# Reading a nanobody interface on Acyl-CoA-binding protein

The most distinctive residue of this site is a glutamate on a target helix, close to where the chain ends. It offers a negative charge and hydrogen-bonding groups beside a greasy patch, so a binder has to satisfy both. The target is Acyl-CoA-binding protein, which carries fatty acyl-CoA molecules in cells. The binder is a nanobody, a single antibody domain that reaches its target through three loops, CDR1, CDR2 and CDR3.

Target sequence: MSLQEKFDQAAANVKNLKALPTYAQLLNLYAHFKQATVGDADPANRPGLLDLKGKAKFDAWHKLAGTSKEDAQKAYIEIVEGLIASIGLKE

Starting nanobody sequence: QVQLVESGGGLVQAGGSLRLSCAVSGRTDGIYATGWFRQAPGKEREFVAGIFALSGSTYVADSAKGRFTISRDNAKNSVYLQMDSLKPEDTALYYCAAKLWNSGRGRLSTKYDNYWGQGTQVTVSS

A model of the two together, with the target as the first chain:
Amino acid sequence: MSLQEKFDQAAANVKNLKALPTYAQLLNLYAHFKQATVGDADPANRPGLLDLKGKAKFDAWHKLAGTSKEDAQKAYIEIVEGLIASIGLKE
Amino acid sequence: QVQLVESGGGLVQAGGSLRLSCAVSGRTDGIYATGWFRQAPGKEREFVAGIFALSGSTYVADSAKGRFTISRDNAKNSVYLQMDSLKPEDTALYYCAAKLWNSGRGRLSTKYDNYWGQGTQVTVSS
């Protein structure tokens, strides 16, 4: 399977984890997913002061700036494998 | 195709240790996870430990936690099961298994089409 196909499978598996990941784990997944699909976050698009949740998501993504889309895909897959190891998948 | 050859089984006294090895060959780039199962006489084959090929993340069955450790050596294409504090109930035929990316998802399970080794016998005497 190609890296892209493995990435797509990992994204689907997140939806089938036996339990919800923690907020920190979800933020890490979001950041790597955005870096893998969009690339570097644009600082001009940072949410305003009143959107605390959006700000946290943007800042987590922005920390990955400079990571290639391909490397972000690999990292995303590795993060999901760790969650499957610890949480498990629904049957 | 993927070939798996186990070694390291034998007779050991309770409380002892053994290290099992699984040599993995063939088309290894498609492997999703590798691990160990065991089958005691009259029982079904059960999961023991697994390791994901990409991340190296590991998971161990509850019966083996704190006693067994799975590891790998990518340079040798080998996966190891270190078994410590062995008990008579650990007596079984131990199998190496590998699952491909296209054979299913999740942790290793007998529900998927796995490649299997021939097995190596572990006998723990009291």

Numbering runs sequentially along each chain. The glutamate is the target's E81. In the starting design, the binder's S55 hydrogen-bonds to it and the binder's F52 lies against it, along with the target's I84 and A85. Structures and outcomes alike, whether gain, loss or tie, are computed here, not measured.

Each mutant below is compared with the parent, the best design so far. A change that scores above the parent is kept; any other is dropped.

## Around E81: CDR1 and CDR2

What happens when Y32, in CDR1, becomes leucine (Y32L)?

Prediction: the mutant scores far below the parent, which stays the starting design. Y32 only grazes the target's N13, E81 and I84, and with L32 the model finds no binding pose it trusts. Losing an aromatic, polar-tipped side chain may matter, but such light contacts do not fully explain so large a drop.

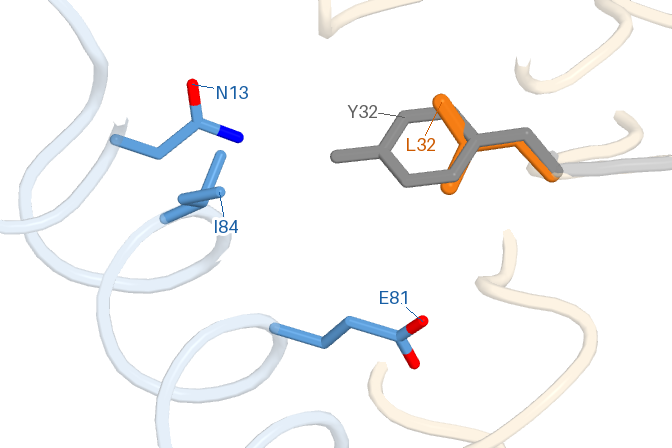
Close-up of Y32L laid onto the parent's pose, old side chain gray, new one orange, and the target's N13, E81 and I84 blue. These views use one predicted model apiece and draw its polar contacts as dashes; the description keeps to bonds found in a majority of the models.

What if two loops change together, with L54F in CDR2 and N102R in CDR3?

Prediction: this mutant scores above the parent and becomes the new parent. L54 touches the target's I77 and E78; F54 keeps both and adds L3 and K74. At 102, both N and R rest on the target's M1, while the binder's W101 lets go of I77. The larger aromatic surface at 54 probably contributes, but the two changes arrive together and neither can claim the gain.

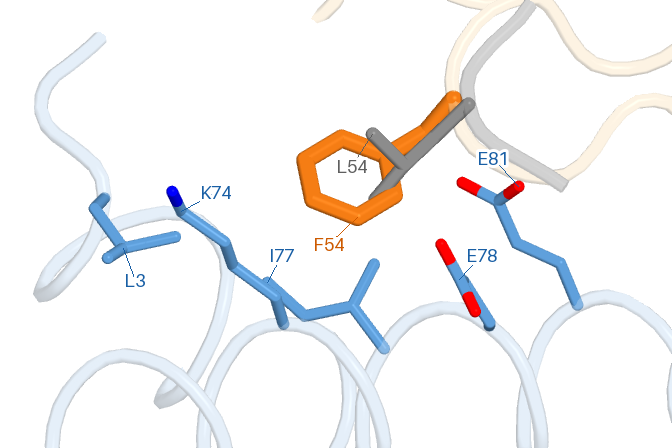
Close-up of L54F with the target's L3, K74, I77, E78 and E81.

Now S55H in CDR2 is paired with R102Y in CDR3. Does the pair help?

Prediction: it is expected to hurt badly, and the parent is unchanged. S55 contacts the target's E78 and E81 and hydrogen-bonds to E81 through both side chain and backbone; R102 sits against M1. The mutant has no dependable pose. Histidine is much bulkier than serine, which may disturb this close fit, though R102Y could share the blame.

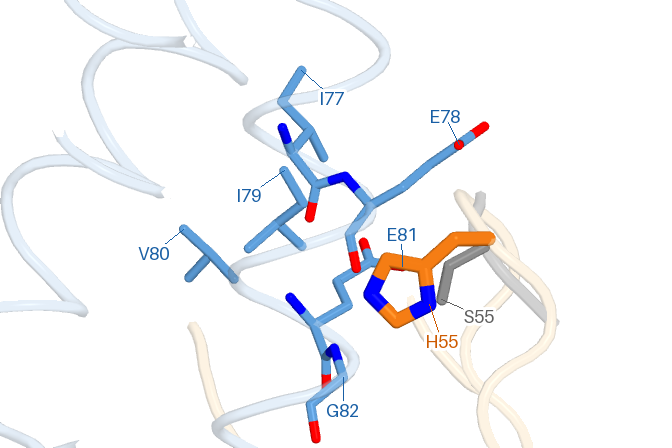
Close-up of S55H laid onto the parent's pose, with the target's I77, E78, I79, V80, E81 and G82.

## The CDR3 arm and its neighbors

Can K stand in for R at position 107 of CDR3 (R107K)?

Prediction: the change is computed to be unfavorable, so R107 stays. The R107 side chain hydrogen-bonds to the backbone of the target's I84, A85 and S86. K107 still touches I84 and A85 but hydrogen-bonds only to the backbone of A85. Both residues are positive, so charge alone does not seem to be enough; arginine's larger polar group likely serves this stretch better.

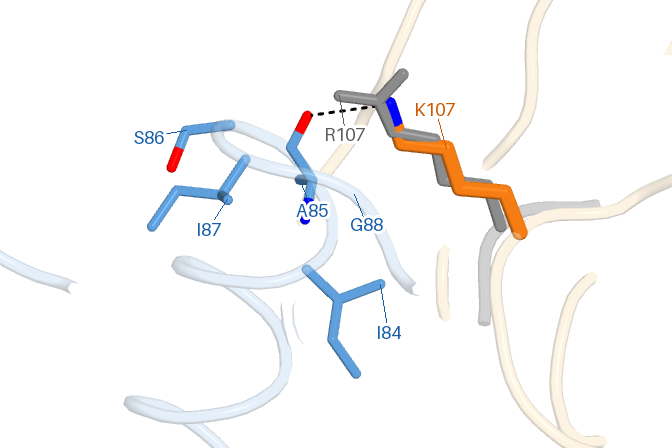
Close-up of R107K with the target's I84, A85, S86, I87 and G88.

How does the parent respond to F54L in CDR2 together with L100G in CDR3?

Prediction: the mutant scores level with the parent, and neither change is kept. L54 holds on to the target's I77 and E78 but gives up L3 and K74. Position 100 has no steady contact with the target as either L or G. Leucine is still greasy, which may be why the smaller contact is tolerated.

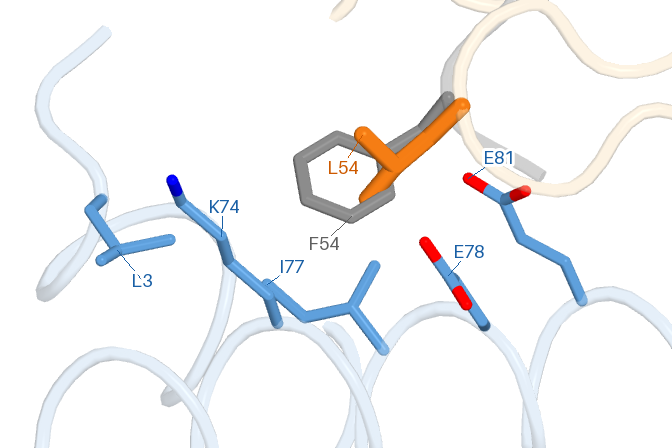
Close-up of F54L with the target's L3, K74, I77, E78 and E81.

W101 sits in CDR3. What does W101R do?

Prediction: the mutant is much less likely to bind, by the model, and the parent stands. W101 covers the target's M1, K6 and Q9, and R101 leaves no pose the model is sure of. The likely loss is the broad aromatic surface.

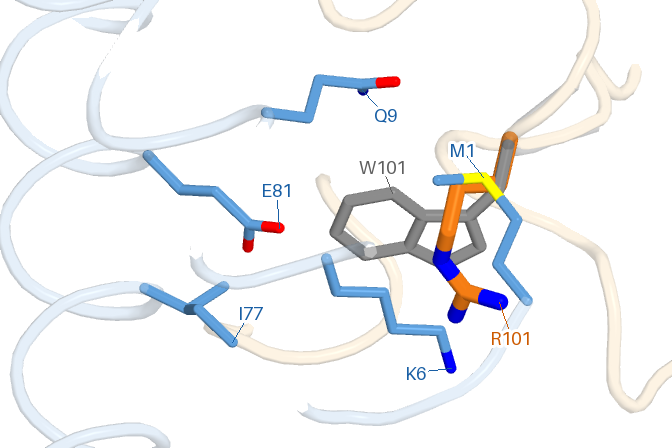
Close-up of W101R laid onto the parent's pose, with the target's M1, K6, Q9, I77 and E81.

Toward the end of CDR3, Y112 becomes aspartate (Y112D). Better or worse?

Prediction: better. The mutant scores above the parent and replaces it. Y112 just brushes the target's E91, and D112 makes no steady contact at all. The contacts do not explain the gain, and a negative charge near E91 would not obviously be welcome.

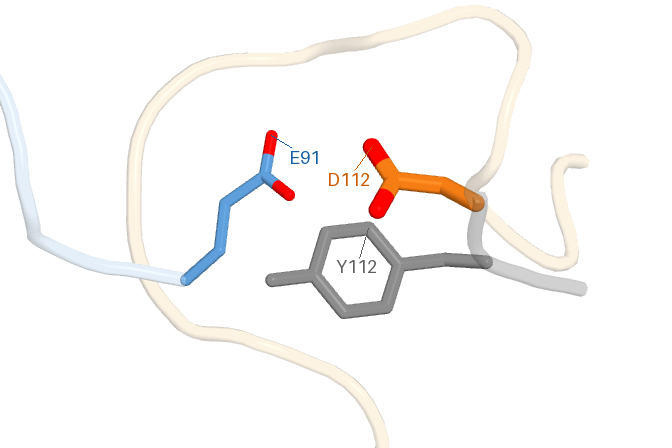
Close-up of Y112D with the target's E91.

## The CDR1 edge, the CDR2 tip and the CDR3 aromatic

What follows from Y32E in CDR1 combined with F54L in CDR2?

Prediction: the pair is expected to hurt binding severely, so both changes are dropped. Y32 lightly touches the target's Q9, N13, E81 and I84, while F54 lies on L3, K74, I77 and E78. The mutant loses any reliable pose. A glutamate at 32 would bring negative charge toward E81, a plausible source of trouble, but this mutant alone does not separate the two changes.

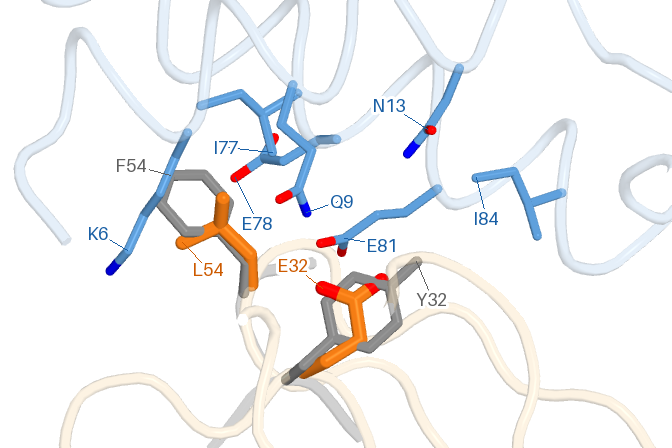
Close-up of Y32E and F54L laid onto the parent's pose, with the target's K6, Q9, N13, I77, E78, E81 and I84.

And F54L on its own, in that same parent?

Prediction: it makes next to no difference, and F54 is retained. L54 keeps the target's K74, I77 and E78 and loses only L3, while the binder's R107 picks up contact with I84. Either greasy side chain seems to suit this spot. The result also suggests that Y32E accounts for most of the previous mutant's loss.

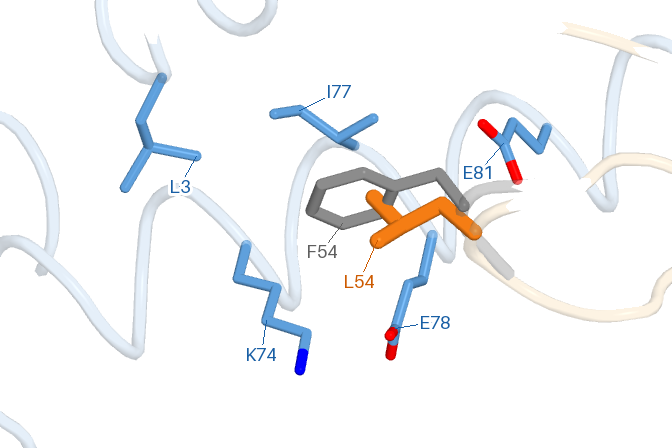
Close-up of F54L alone with the target's L3, K74, I77, E78 and E81.

R105 is another CDR3 arginine. What does R105T do?

Prediction: the mutant scores far below the parent, which remains in place. R105 rests on the target's N13; with T105 no credible pose survives. Threonine is shorter and uncharged, so it probably cannot replace arginine's reach and charge here.

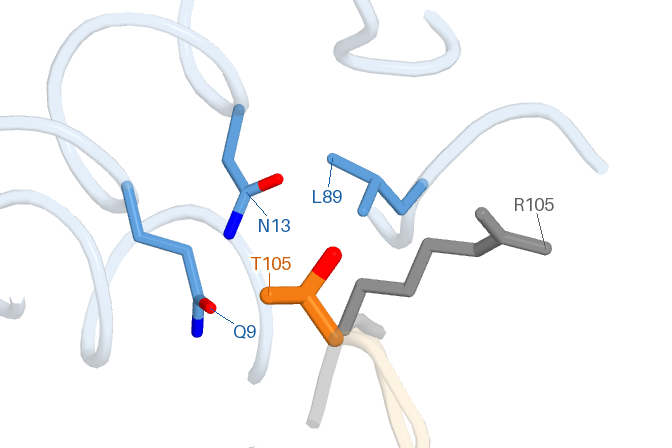
Close-up of R105T laid onto the parent's pose, with the target's Q9, N13 and L89.

Does a greasy but non-aromatic residue work at 101 (W101L)?

Prediction: no. The change is computed to be strongly unfavorable, and W101 stays. The parent's W101 covers the target's M1, K6 and Q9, and the L101 mutant yields no trusted pose. Leucine is hydrophobic yet smaller and without a ring, so, taken with W101R, the result suggests that tryptophan's large aromatic surface is what counts.

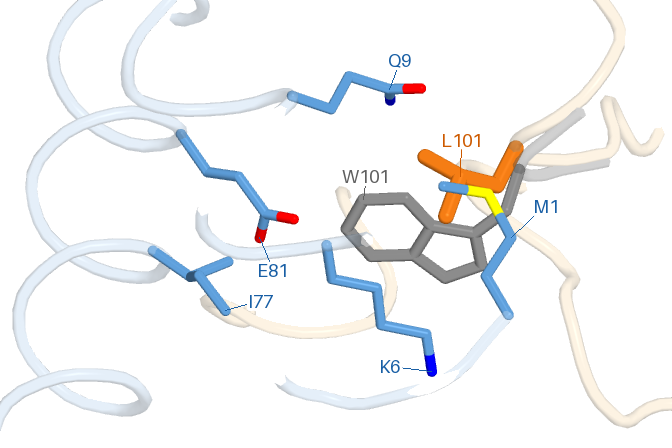
Close-up of W101L laid onto the parent's pose, with the target's M1, K6, Q9, I77 and E81.

## CDR2 and CDR3 working together

What if F54Y in CDR2 comes with R107P in CDR3?

Prediction: the mutant scores far below the parent, and neither change is carried on. F54 lies on the target's L3, K74, I77 and E78. R107 hydrogen-bonds to the backbone of I84, A85 and S86 and touches G88. None of this is confidently kept. Proline's side chain cannot form hydrogen bonds, so R107P is a likely culprit, but the effect of F54Y stays unresolved.

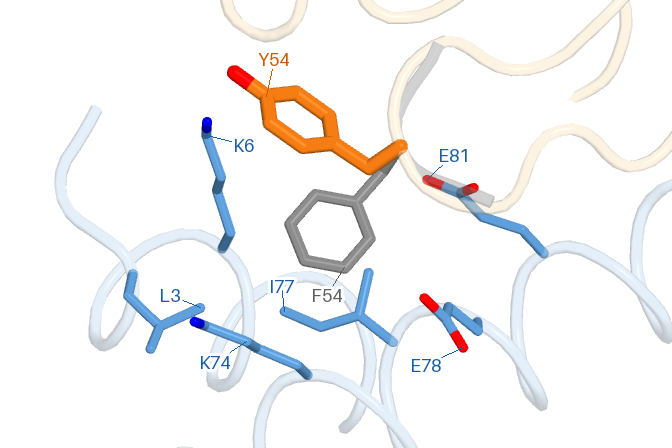
Close-up of F54Y laid onto the parent's pose, with the target's L3, K6, K74, I77, E78 and E81.

Two CDR2 aromatics change at once, F52Y and Y59K. How does the mutant fare?

Prediction: it is much less likely to bind, by the model, and the parent holds. F52 sits against the target's E81, I84 and A85, and Y59 against A85. Neither Y52 nor K59 appears in a pose worth trusting. Putting polar or charged groups beside I84 and A85 may be costly, though the pair cannot show which change matters more.

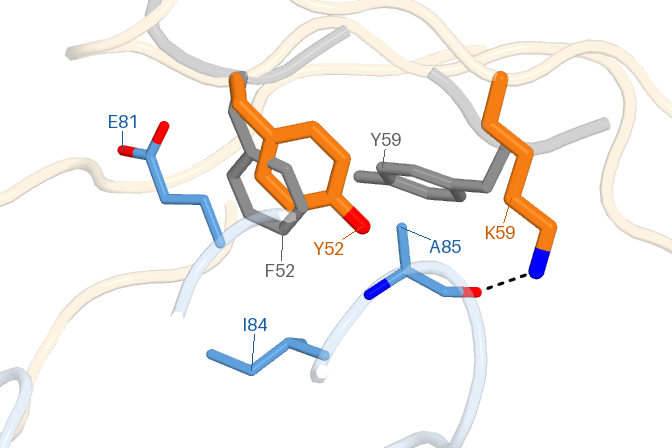
Close-up of F52Y and Y59K with the target's E81, I84 and A85.

In CDR1, G30 becomes serine (G30S). Is anything gained?

Prediction: yes, the change is computed to be favorable, and the mutant becomes the parent. Position 30 has no steady contact with the target before or after. Elsewhere, the binder's W101 trades its side-chain contact with Q9 for a backbone hydrogen bond to Q9, and R105 gains contact with L89. Why a distant serine should bring this about is not clear from the contacts.

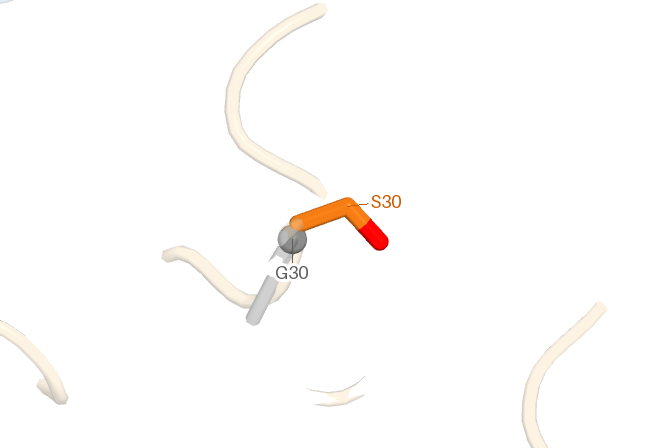
Close-up of G30S, where no target residue is close enough to be drawn.

Back in CDR2, F52V is paired with S55H. What is the verdict?

Prediction: the pair is expected to hurt a great deal, and both changes are discarded. F52 meets the target's E81, I84 and A85; S55 touches E78 and E81 and hydrogen-bonds to E81. The mutant settles into no confident arrangement. Valine is smaller than phenylalanine and histidine larger than serine, so either swap could upset the fit.

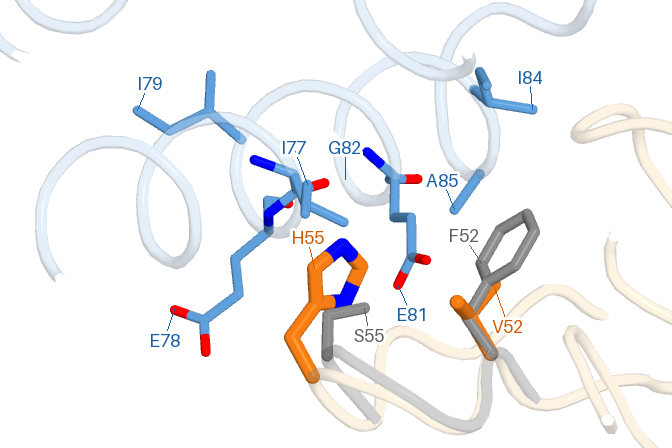
Close-up of F52V and S55H laid onto the parent's pose, with the target's I77, E78, I79, E81, G82, I84 and A85.

Could glutamine replace arginine at 105 (R105Q)?

Prediction: the mutant scores below the parent, so R105 stays. R105 contacts the target's L89, whereas Q105 hydrogen-bonds to N13. F54 gains K6, but the backbone hydrogen bonds from the binder's W101 and G104 to Q9 disappear. Glutamine is polar but shorter and uncharged, and, as with threonine, that seems not to be enough.

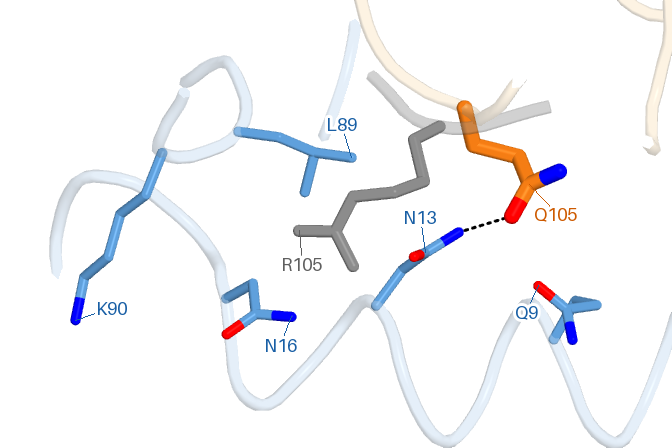
Close-up of R105Q with the target's Q9, N13, N16, L89 and K90.

Finally, what does a positive charge do at the CDR2 tip (F54K)?

Prediction: the mutant scores far below the parent, which is left as it was. F54 covers the target's L3, K74, I77 and E78, and K54 gives no pose to rely on. Although E78 might attract a lysine, swapping a greasy ring for a charge beside L3, I77 and the positive K74 is probably unfavorable.

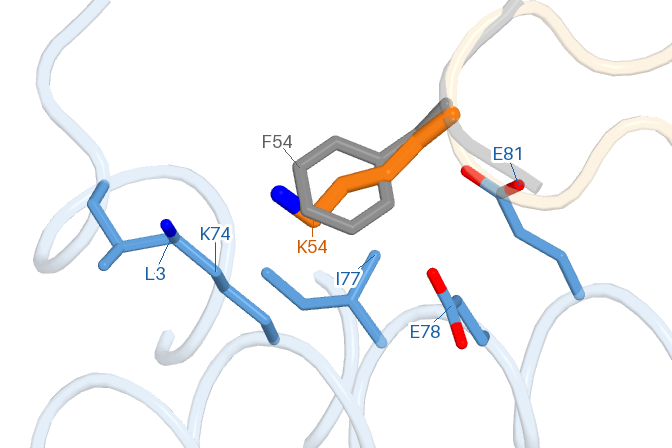
Close-up of F54K laid onto the parent's pose, with the target's L3, K74, I77, E78 and E81.

## The whole interface

The overall best is the G30S mutant, which carries L54F, N102R, Y112D and G30S together. It scores far above the starting design, by the model, and its predicted interface is confident.

Final nanobody sequence: QVQLVESGGGLVQAGGSLRLSCAVSGRTDSIYATGWFRQAPGKEREFVAGIFAFSGSTYVADSAKGRFTISRDNAKNSVYLQMDSLKPEDTALYYCAAKLWRSGRGRLSTKDDNYWGQGTQVTVSS

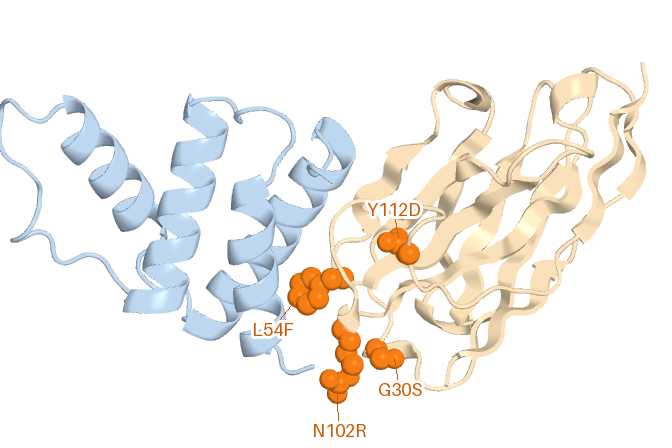
The whole final complex, target pale blue and binder pale orange, with the side chains that differ from the start as orange spheres.

## What this target wants from a binder

The predictions favor a greasy CDR2 tip at 54, facing the target's L3, K74, I77 and E78. F and L score alike when swapped alone, K fails, and Y is untested on its own. Beside it, they favor keeping S55, small and hydrogen-bonded to E81; S55H fails twice, but always with a partner change. F52 and Y59, near I84 and A85, are also best left aromatic, with the same caution, since neither is ever changed alone.

In CDR3, W101 appears to need its full aromatic surface over M1 and K6, as neither R nor L replaces it. R107 is favored for its hydrogen bonds to the backbone of I84, A85 and S86, and K is a weaker substitute. R105 is favored over T and Q. N102R belongs to a successful pair, so its own share is unknown.

In CDR1, Y32 is worth keeping despite its light contacts. G30S and Y112D are each predicted to help alone without steady contacts of their own, a reminder that contact lists do not capture everything. The clearest things to avoid are a charge at 54, the loss of the large ring at 101, and the loss of arginine at 105 or 107.